# Design review of an antibody Fv against an archaeal cupin protein

The target was a cupin domain-containing protein from Candidatus Methanoperedens nitroreducens, and the sequence used may be one domain of it.

Target sequence: MIEMKDALQTAPTVYTLLMENDRVRVLDVRVKPGEKVAMHAHPDHVAYVLGGQRLKFTSKDGKSKEYELKAGQVLWIEAGPHSVENISKVEAHVIMVELKPLIRPEIL

Starting Fv: VH: QVQLVQSGAEMKKPGASVKVSCKASGYDFSISFVHWVRQAPGQGLEWMGWISAYFGTTNYAQKFQDWVTMTRDTSINTAYMELRLRSDDTAVYYCARGGSSNGPGLLVDWGQGTLVTVSS VL: DIQMTQSPSFLSASVGDRVTITCRASQGINNNLAWYQQKPGKAPKLLIYAASNLVRGVPSRFGGSGSGTEFTLTISSLQPEDFATYYCQQYLNTPYTFGPGTKVEIK

Predicted starting complex, target first:
């Protein structure tokens, strides 16, 4: 169980649930220019960038990394807590696919 | 063998709350969904909402928004449904396991039901 | 929200009869349709999923068909243990919704 707060609970105006099943959860992510998102955690996930310019991610240990967004980018991001700030004047728009642990298919 | 075992019957007055438990076994509870469905005496089935056991996030039918709280404890494979009761909430309350690869809204296994009687 | 209806509401039949129950959705749900059987005092039991797929252990006299908005449950030769109430349910979108039920009774 991840100890940090879930993204949907922490930032319901930034993260919108698109779907969830036993394999994945898919989120629509929109971070307005200048918006800061409090520390929260994700499982391992894929991010597909639809738009934006630059985000600043800060990990639990306080280290920050800036990342330039480019529409069409696909990123693998490991599980863990972070906070996020949009340090640009362009809304960030990302589709995030969060992975659940591998399971066997259920046969009914 | 999937089992969902619910807590026992309750008698309550309007304005009280009830918390029904649903203990799961025989499958991986931690990645699953638990649904709650109720049935008033002599009536049909009414979906109340679900909880993602993995994320702890919920989706409530609009009718129950502000009245129901669904929670879970993955360390003991148990889901809970708490309802602030009104006089018309007498029903049998079921928990049900959401399907996995067949769709999370498919109700593949059901608890035995918990009768909640609300009387003034 | 997707409303579900069923017909008939009530059906009186004899052992050995062919029984057909229909279910309609207010919007297309593709094949995201389940059928449940409920006997008095018992929890519902899943019989059919994806409109036509029989759950393991359910007798082969049960069958489902349909897609989109119209669906049927058929019992080819009614048995004494089949006297129950049958519910359809759409599971495409929340809120998940059930039909009002069809009670099958002994004639």
């Amino acid at each position: 169980m991840i100890e940090m707060k879930d993204a949907l609970q922490t930032a319901p105006t930034v993260y919108t649930l698109l779907m969830e099943n036993d394999r994945v959860r898919v989120l629509d992510v929109r971070v307005k220019p200048g918006e800061k998102v409090a520390m929260h955690a994700h499982p391992d996930h894929v991010a597909y960038v639809l738009g934006g310019q630059r985000l600043k991610f800060t990990s639990k240990d306080g280290k920050s990394k800036e990342y330039e967004l480019k529409a069409g980018q696909v990123l693998w991001i490991e599980a863990g807590p972070h906070s996020v700030e949009n340090i640009s004047k362009v809304e960030a728009h990302v589709i995030m696919v969060e992975l659940k642990p591998l399971i066997r298919p259920e046969i009914l | 063998q999937v089992q969902l075992v619910q807590s026992g019957a309750e008698m309550k007055k309007p304005g009280a709350s009830v918390k029904v438990s649903c203990k799961a076994s025989g499958y991986d509870f931690s990645i699953s969904f638990v649904h709650w469905v109720r049935q008033a005496p002599g009536q049909g089935l009414e979906w109340m909402g679900w909880i993602s056991a993995y994320f702890g996030t919920t989706n409530y039918a609009q009718k129950f928004q502000d009245w129901v709280t669904m929670t879970r404890d993955t360390s003991i494979n148990t889901a809970y449904m708490e309802l602030r009761l009104r006089s018309d909430d007498t029903a049998v309350y079921y928990c049900a396991r959401g399907g996995s690869s067949n769709g999370p809204g498919l109700l593949v296994d059901w608890g035995q039901g918990t009768l909640v009687t609300v009387s003034s | 929200d997707i409303q579900m209806t069923q017909s008939p509401s009530f059906l009186s039949a004899s052992v050995g009869d062919r029984v057909t129950i229909t279910c309609r959705a207010s919007q297309g749900i593709n094949n995201n349709l389940a059928w449940y059987q409920q006997k008095p005092g018992k929890a519902p039991k899943l019989l059919i999923y994806a409109a036509s797929n029989l759950v393991r252990g359910v007798p082969s006299r049960f069958g489902g068909s349909g897609s989109g908005t119209e669906f049927t449950l058929t019992i080819s030769s009614l048995q004494p243990e089949d006297f129950a109430t049958y519910y359809c349910q759409q599971y495409l979108n929340t809120p998940y919704t059930f039909g009002p039920g069809t009670k099958v009774e002994i004639k």

The site combined strands and loops. On the target, strand residues E20 and R25 flanked a loop carrying N21 and D22, while a C-terminal loop presented charged K100 and E106 among hydrophobic P101, I103 and L108. The starting Fv met this surface mainly through its VH CDRs, with VL Y49 resting on target L108.

Residues are numbered sequentially along each chain, not by an antibody scheme. All structures and outcomes were computed, and none was checked by experiment.

## 1. VH I31T/P104H

Introducing VH I31T/P104H gave looser predicted binding than the starting Fv, which remained the current lead. VH I31 had lain against target P101 and I103, with a backbone hydrogen bond to K100, and VH P104 had rested on target N21. The mutant could not be placed reliably, so the loss could not be traced to either swap.

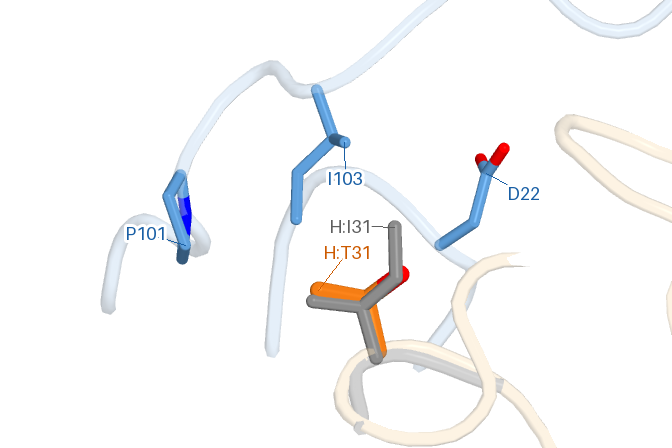
VH I31T near target D22, P101 and I103, with the old side chain in gray, the new one in orange and target residues in blue. Only one of the repeated predictions is pictured each time, with dashes for its possible hydrogen bonds; only those that persist from model to model count as bonds in the text.

## 2. VH G105N

VH G105N was predicted to come out ahead of the current lead, and was carried forward. Neither glycine nor asparagine made steady contact with the target. Nearby, VH S100 lost packing on target D22 and a hydrogen bond to E106, and VH N102 left target L108. These contacts did not explain the gain, though replacing a flexible glycine may have changed the preferred shape of CDR-H3.

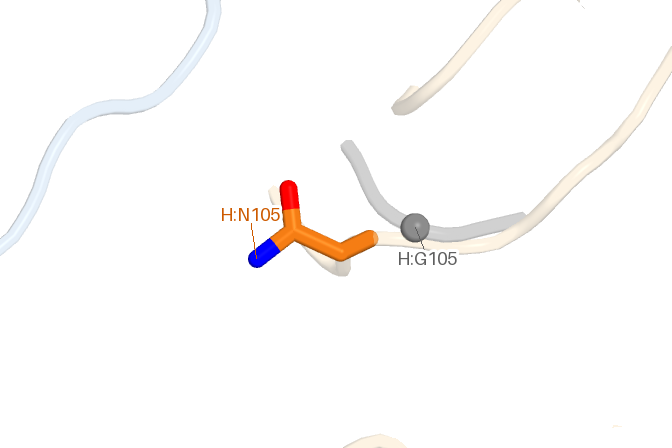
VH G105N, with no target residue close enough to be drawn.

## 3. VH F33Y/V108R

Modelled engagement of the target by VH F33Y/V108R waned sharply, and the mutant was dropped. VH F33 had packed against target E20 and N21, and VH V108 against target L108. No dependable binding geometry emerged. The added hydroxyl may have crowded the first contact, or the long, charged arginine may have been a poor partner for leucine.

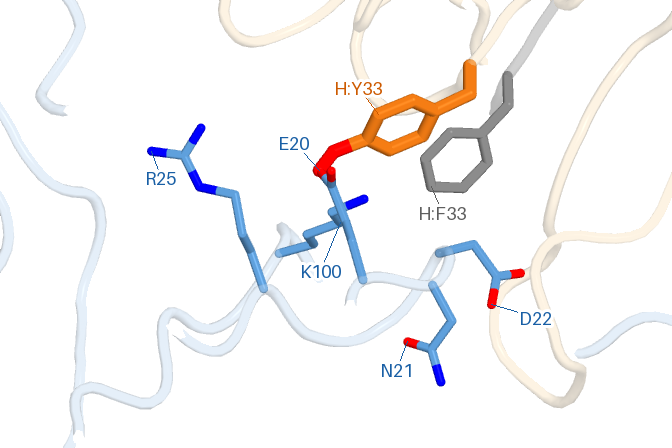
VH F33Y beside target E20, N21, D22, R25 and K100.

## 4. VH S52R/S100Y

The affinity of VH S52R/S100Y was estimated to be far lower than that of the current lead. VH S52 had hydrogen-bonded to target E20, whereas VH S100 had only grazed target D22, E106 and L108. Both swaps replaced a small side chain with a large one, so crowding was plausible, but the mutant's placement was too uncertain to show it.

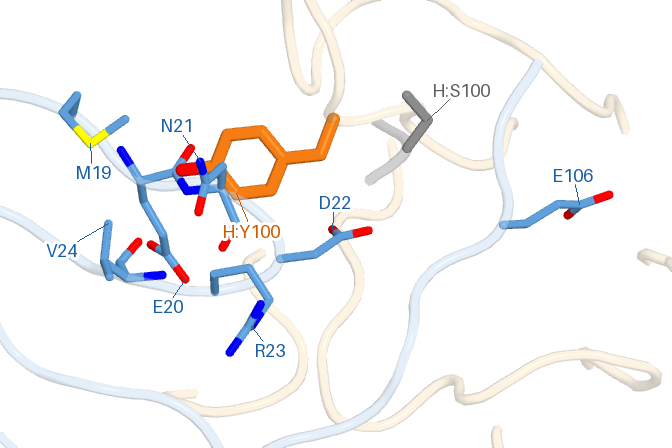
VH S100Y overlaid on the earlier design's pose, near target E20, N21, D22 and E106.

## 5. VH F55I/S101T

With VH F55I/S101T introduced, predicted binding was much looser, and neither swap was kept. The VH F55 ring had nestled among target E20, R25, P43, E98 and K100, while VH S101 had only brushed target D22 and P105. The new contacts were unresolved. Losing the ring seemed the likelier cause, since branched isoleucine offers no flat face to proline or to the carbon stems of charged side chains.

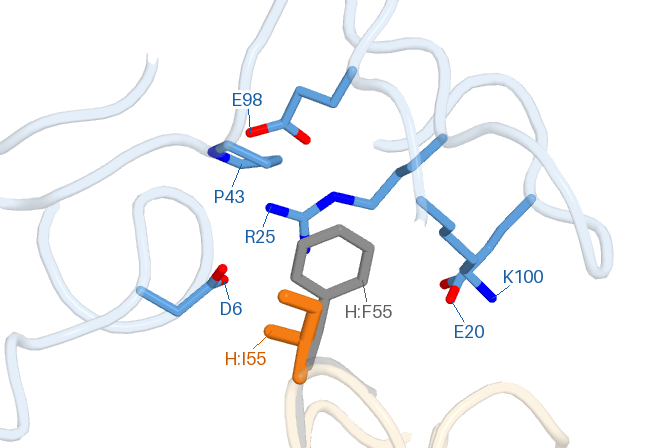
VH F55I overlaid on the earlier design's pose, among target D6, E20, R25, P43, E98 and K100.

## 6. VH G99R

VH G99R came out about level with the current lead in the predictions, and was not adopted. The glycine had made only glancing contact with target D22. Arginine reached target E106, lying along it, forming a salt bridge and hydrogen-bonding to its backbone. The cost of ordering and desolvating a long, charged side chain may have offset these interactions.

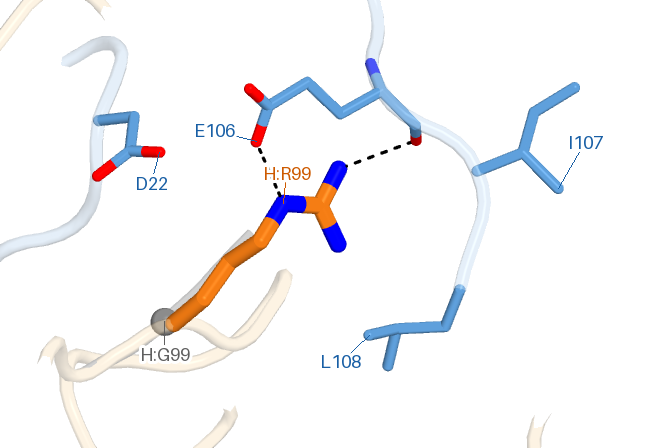
VH G99R with target D22, E106, I107 and L108.

## 7. VH W50M/Y54R

Predicted engagement by VH W50M/Y54R fell steeply, leaving the current lead in place. VH W50 had contacted target L17, and VH Y54 had lain against target K100 and P101. The mutant had no convincing docked arrangement. Both swaps removed aromatic surface, and the arginine may also have been repelled by target K100.

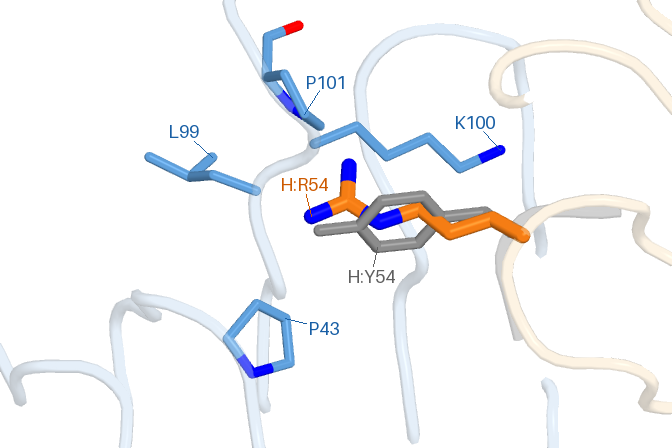
VH Y54R overlaid on the earlier design's pose, near target P43, L99, K100 and P101.

## 8. VH S101R

The affinity of VH S101R was estimated to be close to that of the current lead, which was retained. Where serine had skimmed target D22 and P105, arginine formed a salt bridge with target D22 and a backbone hydrogen bond to N21. It also pressed against target R23, whose like charge may have cancelled the benefit.

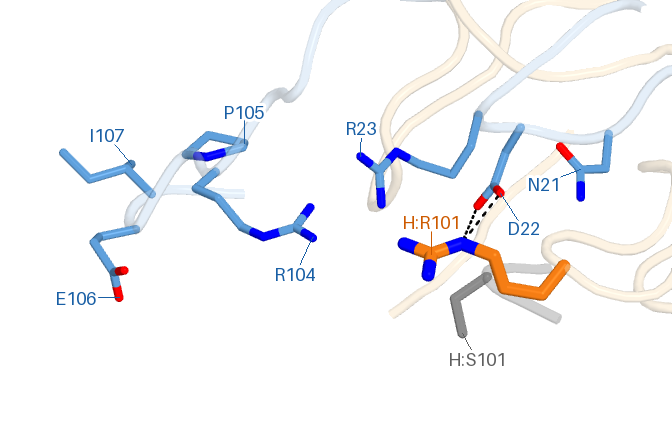
VH S101R near target N21, D22, R23, P105 and E106.

## 9. VH Y54F/F55I/S100T

Introducing VH Y54F/F55I/S100T greatly loosened predicted binding, and the mutant was set aside. VH Y54 lost its hydroxyl beside target K100 and P101, VH F55 lost the ring that had met target R25, P43 and their neighbours, and lightly engaged VH S100 gained a methyl group. The complex could not be modelled with confidence. A second large loss involving VH F55I cast suspicion on that swap without isolating it.

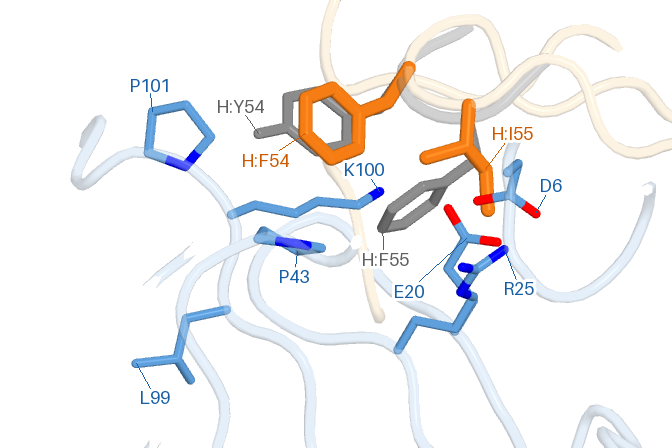
VH Y54F/F55I overlaid on the earlier design's pose, near target E20, R25, P43, K100 and P101.

## 10. VH F33L/G99R/S101V

VH F33L/G99R/S101V was predicted to finish ahead of the current lead, and replaced it. VH L33 preserved the packing on target E20 and N21 with a smaller side chain. VH R99 again made its salt bridge, packing and hydrogen bond with target E106. VH V101 exchanged serine's faint contacts for hydrophobic packing on target L108.

Elsewhere, VH S100 gained packing on target N21 and a backbone hydrogen bond to D22, and VH N105 bonded to the backbone of target E20. Because VH G99R alone had been neutral, the gain apparently needed at least one companion swap, perhaps to reseat CDR-H3.

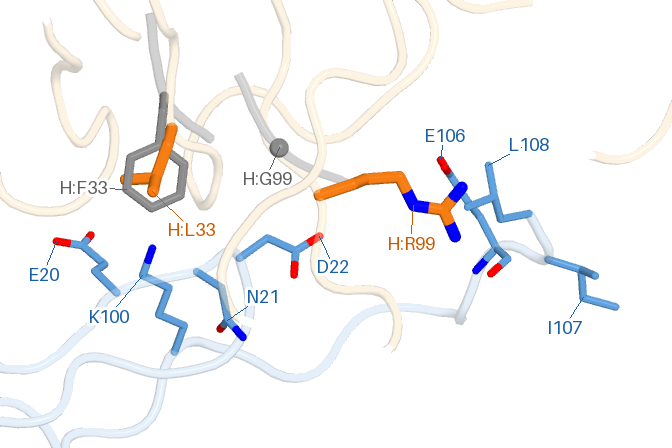
VH F33L/G99R with target E20, N21, D22, K100, E106 and L108.

## 11. VH F55L and VL Y49V/V55L

Computed engagement dropped sharply when VH F55L was combined with VL Y49V/V55L, and none of these swaps was kept. VH F55 had sat among target E20, R25, P43 and K100. VL Y49 had packed against target L108, which VL V55 only just reached. No trustworthy pose was found, but either lost ring could have left a gap that a smaller aliphatic side chain did not fill.

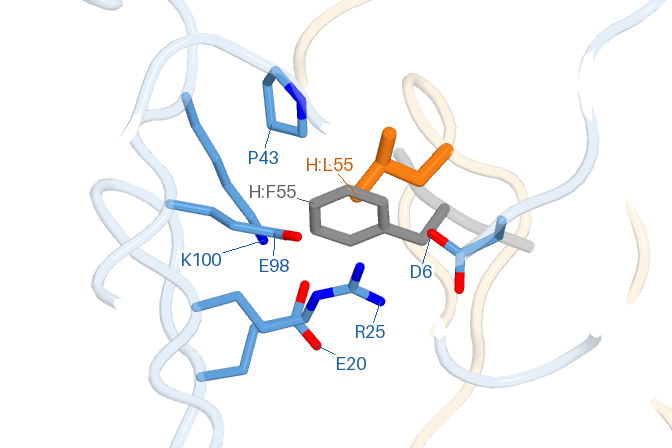
VH F55L among target D6, E20, R25, P43, E98 and K100.

## 12. VH L33F/R97H

The estimated affinity of VH L33F/R97H was far below that of the current lead. VH L33 had contacted target E20 and N21, and VH R97 had formed a salt bridge with target E106. The mutant's own contacts could not be assigned. Earlier leads had accommodated VH F33, so the likelier liability was histidine, which is shorter than arginine and mostly uncharged.

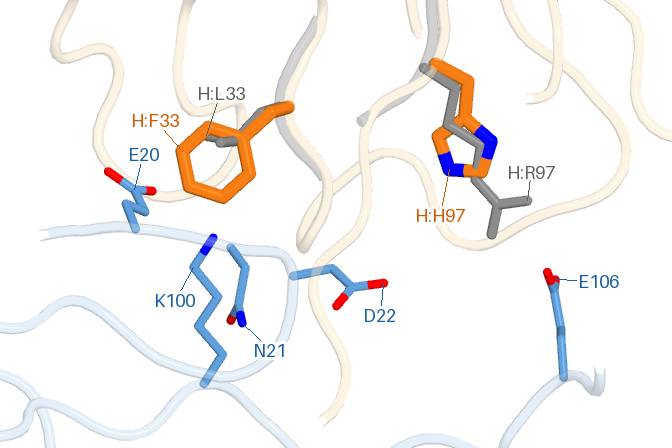
VH L33F/R97H overlaid on the earlier design's pose, with target E20, N21, D22, K100 and E106.

## 13. VH S32G/F55Y/V101I

Introducing VH S32G/F55Y/V101I led to looser predicted binding, so the current lead stood. VH G32, like the serine, hardly reached target D22, and VH I101 stayed on target L108. VH Y55 kept its packing on target E20, R25 and P43, lost it on K100 and added a hydrogen bond to E98. VH P104 also gained contact with target M19.

The contacts offered no clear cause. Still, this was a milder loss than those of the mutants with isoleucine or leucine at VH 55, consistent with a preference for a ring.

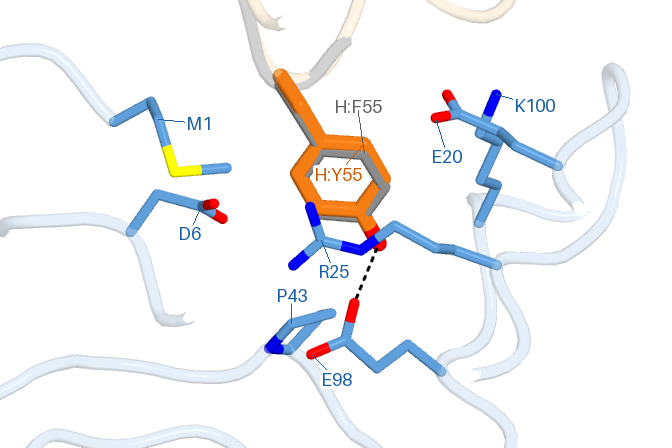
VH F55Y among target E20, R25, P43, E98 and K100.

## 14. VH Y54F/T57D and VL R56T

VH Y54F/T57D with VL R56T was predicted to fall far behind the current lead, and was discarded. VH Y54 had rested on target K100 and P101, VH T57 on target Q9, and VL R56 lightly on target I107 and L108. The mutant's binding mode was uncertain. The tyrosine hydroxyl may have mattered, or adding an acid while removing a base may have been unfavorable at a site with several carboxylates.

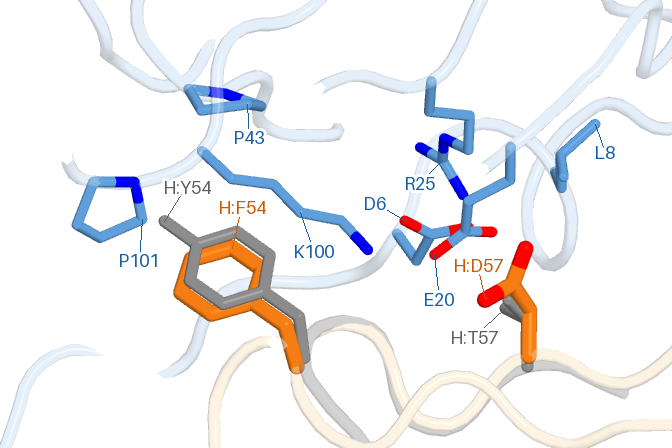
VH Y54F/T57D overlaid on the earlier design's pose, near target D6, L8, E20, K100 and P101.

## 15. VH I31T/P104N

Modelled engagement by VH I31T/P104N intensified, and this mutant became the current lead. VH T31 kept the backbone hydrogen bond to target K100 and the packing on P101 and I103, and now lay against K100 too. VH N104 settled on target M19, where proline had only skirted M19, E20 and N21.

VH I31T had also appeared in the unsuccessful first mutant. The contrast suggested that the residue at VH 104, or the swaps acquired in between, made the difference.

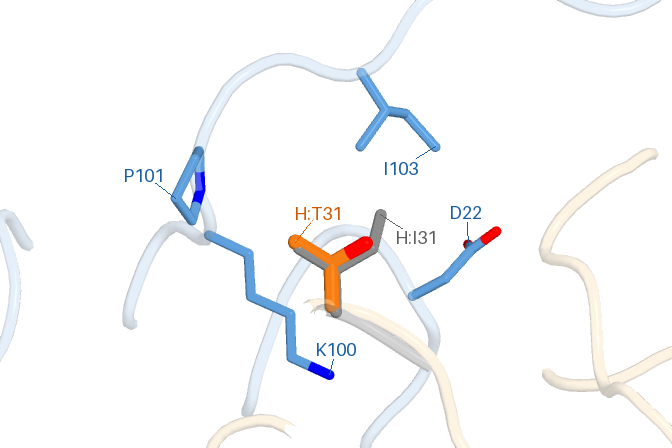
VH I31T with target D22, K100, P101 and I103.

## 16. VH R99G

The affinity of VH R99G was estimated to be lower than that of the current lead, so arginine stayed. Glycine gave up the salt bridge, hydrogen bond and packing with target E106. VL V55 also lost contact with target L108, and a new backbone hydrogen bond from VH G103 to target N21 evidently did not compensate. This lone reversion showed that VH R99 helped in this background, although adding it to an earlier one had been neutral.

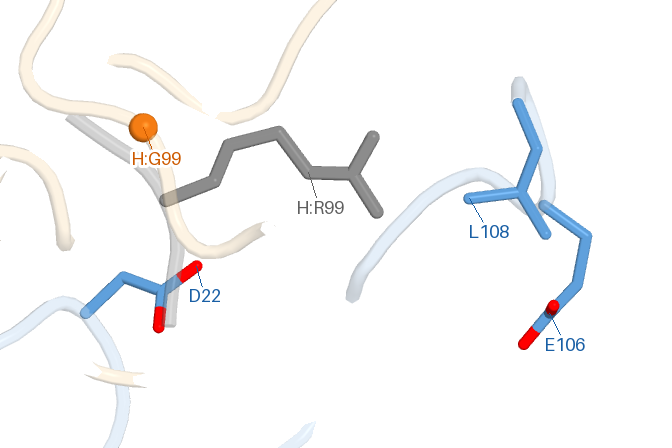
VH R99G near target D22, E106 and L108.

## 17. VH S32Y

With VH S32Y introduced, predicted binding held about steady, and the swap was not retained. Tyrosine packed against target D22, which serine had scarcely reached. VH T57 gained contact with target L8, VH R99 with target L108, and VH G103 made a backbone hydrogen bond to target N21. However, VH T31 lost packing on target K100 and P101, as did VH L33 on target N21, so gains and losses appeared to balance.

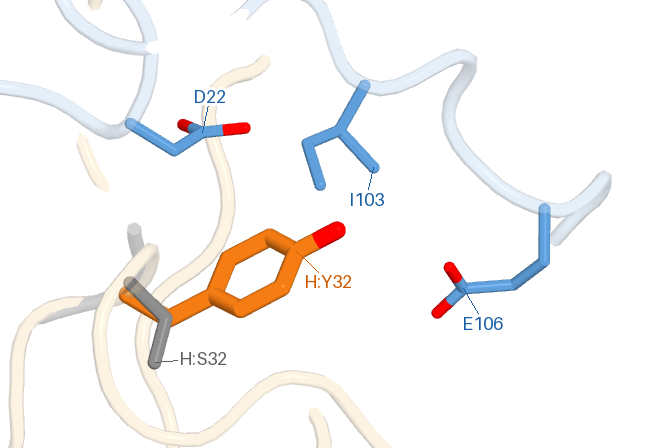
VH S32Y beside target D22, I103 and E106.

## The final design

The best design was mutant 15, carrying VH I31T/F33L/G99R/S101V/P104N/G105N with VL unchanged. Its predicted binding was far better than that of the starting Fv, although the interface was modelled with only moderate confidence.

Final Fv: VH: QVQLVQSGAEMKKPGASVKVSCKASGYDFSTSLVHWVRQAPGQGLEWMGWISAYFGTTNYAQKFQDWVTMTRDTSINTAYMELRLRSDDTAVYYCARGRSVNGNNLLVDWGQGTLVTVSS VL: DIQMTQSPSFLSASVGDRVTITCRASQGINNNLAWYQQKPGKAPKLLIYAASNLVRGVPSRFGGSGSGTEFTLTISSLQPEDFATYYCQQYLNTPYTFGPGTKVEIK

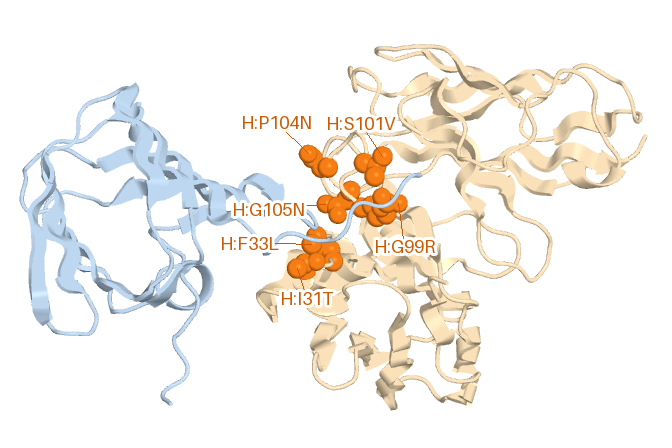
The whole final complex, with the target in pale blue, the binder in pale orange and side chains that differ from the start as orange spheres.

## What this target wants from a binder

The predictions favored aromatic side chains in CDR-H2: VH F55 among target E20, R25, P43 and K100, and VH Y54 against target K100 and P101, with small VH S52 hydrogen-bonding to target E20. Every mutant that altered these positions scored a predicted loss, though always alongside other swaps.

At the target's C-terminal loop, the favored arrangement paired E106 with VH R97 and R99, and surrounded L108 with hydrophobic surface from VH V101, VH V108, VL Y49 and VL V55. VH T31 covered target K100, P101 and I103. Along target M19 to D22, the best model used modest side chains: VH L33 for packing, and polar VH S100, N104 and N105. Of the retained swaps, only VH G105N and G99R had support from single changes, and the latter depended on its background.

The predictions argued against mutants that stripped rings from the interface, put bulky charged residues at VH 52 or 108, or removed positive charge near target E106. Extra salt bridges or hydrogen bonds were not enough by themselves, and the favored designs added polar contacts while keeping the aromatic and hydrophobic packing around them.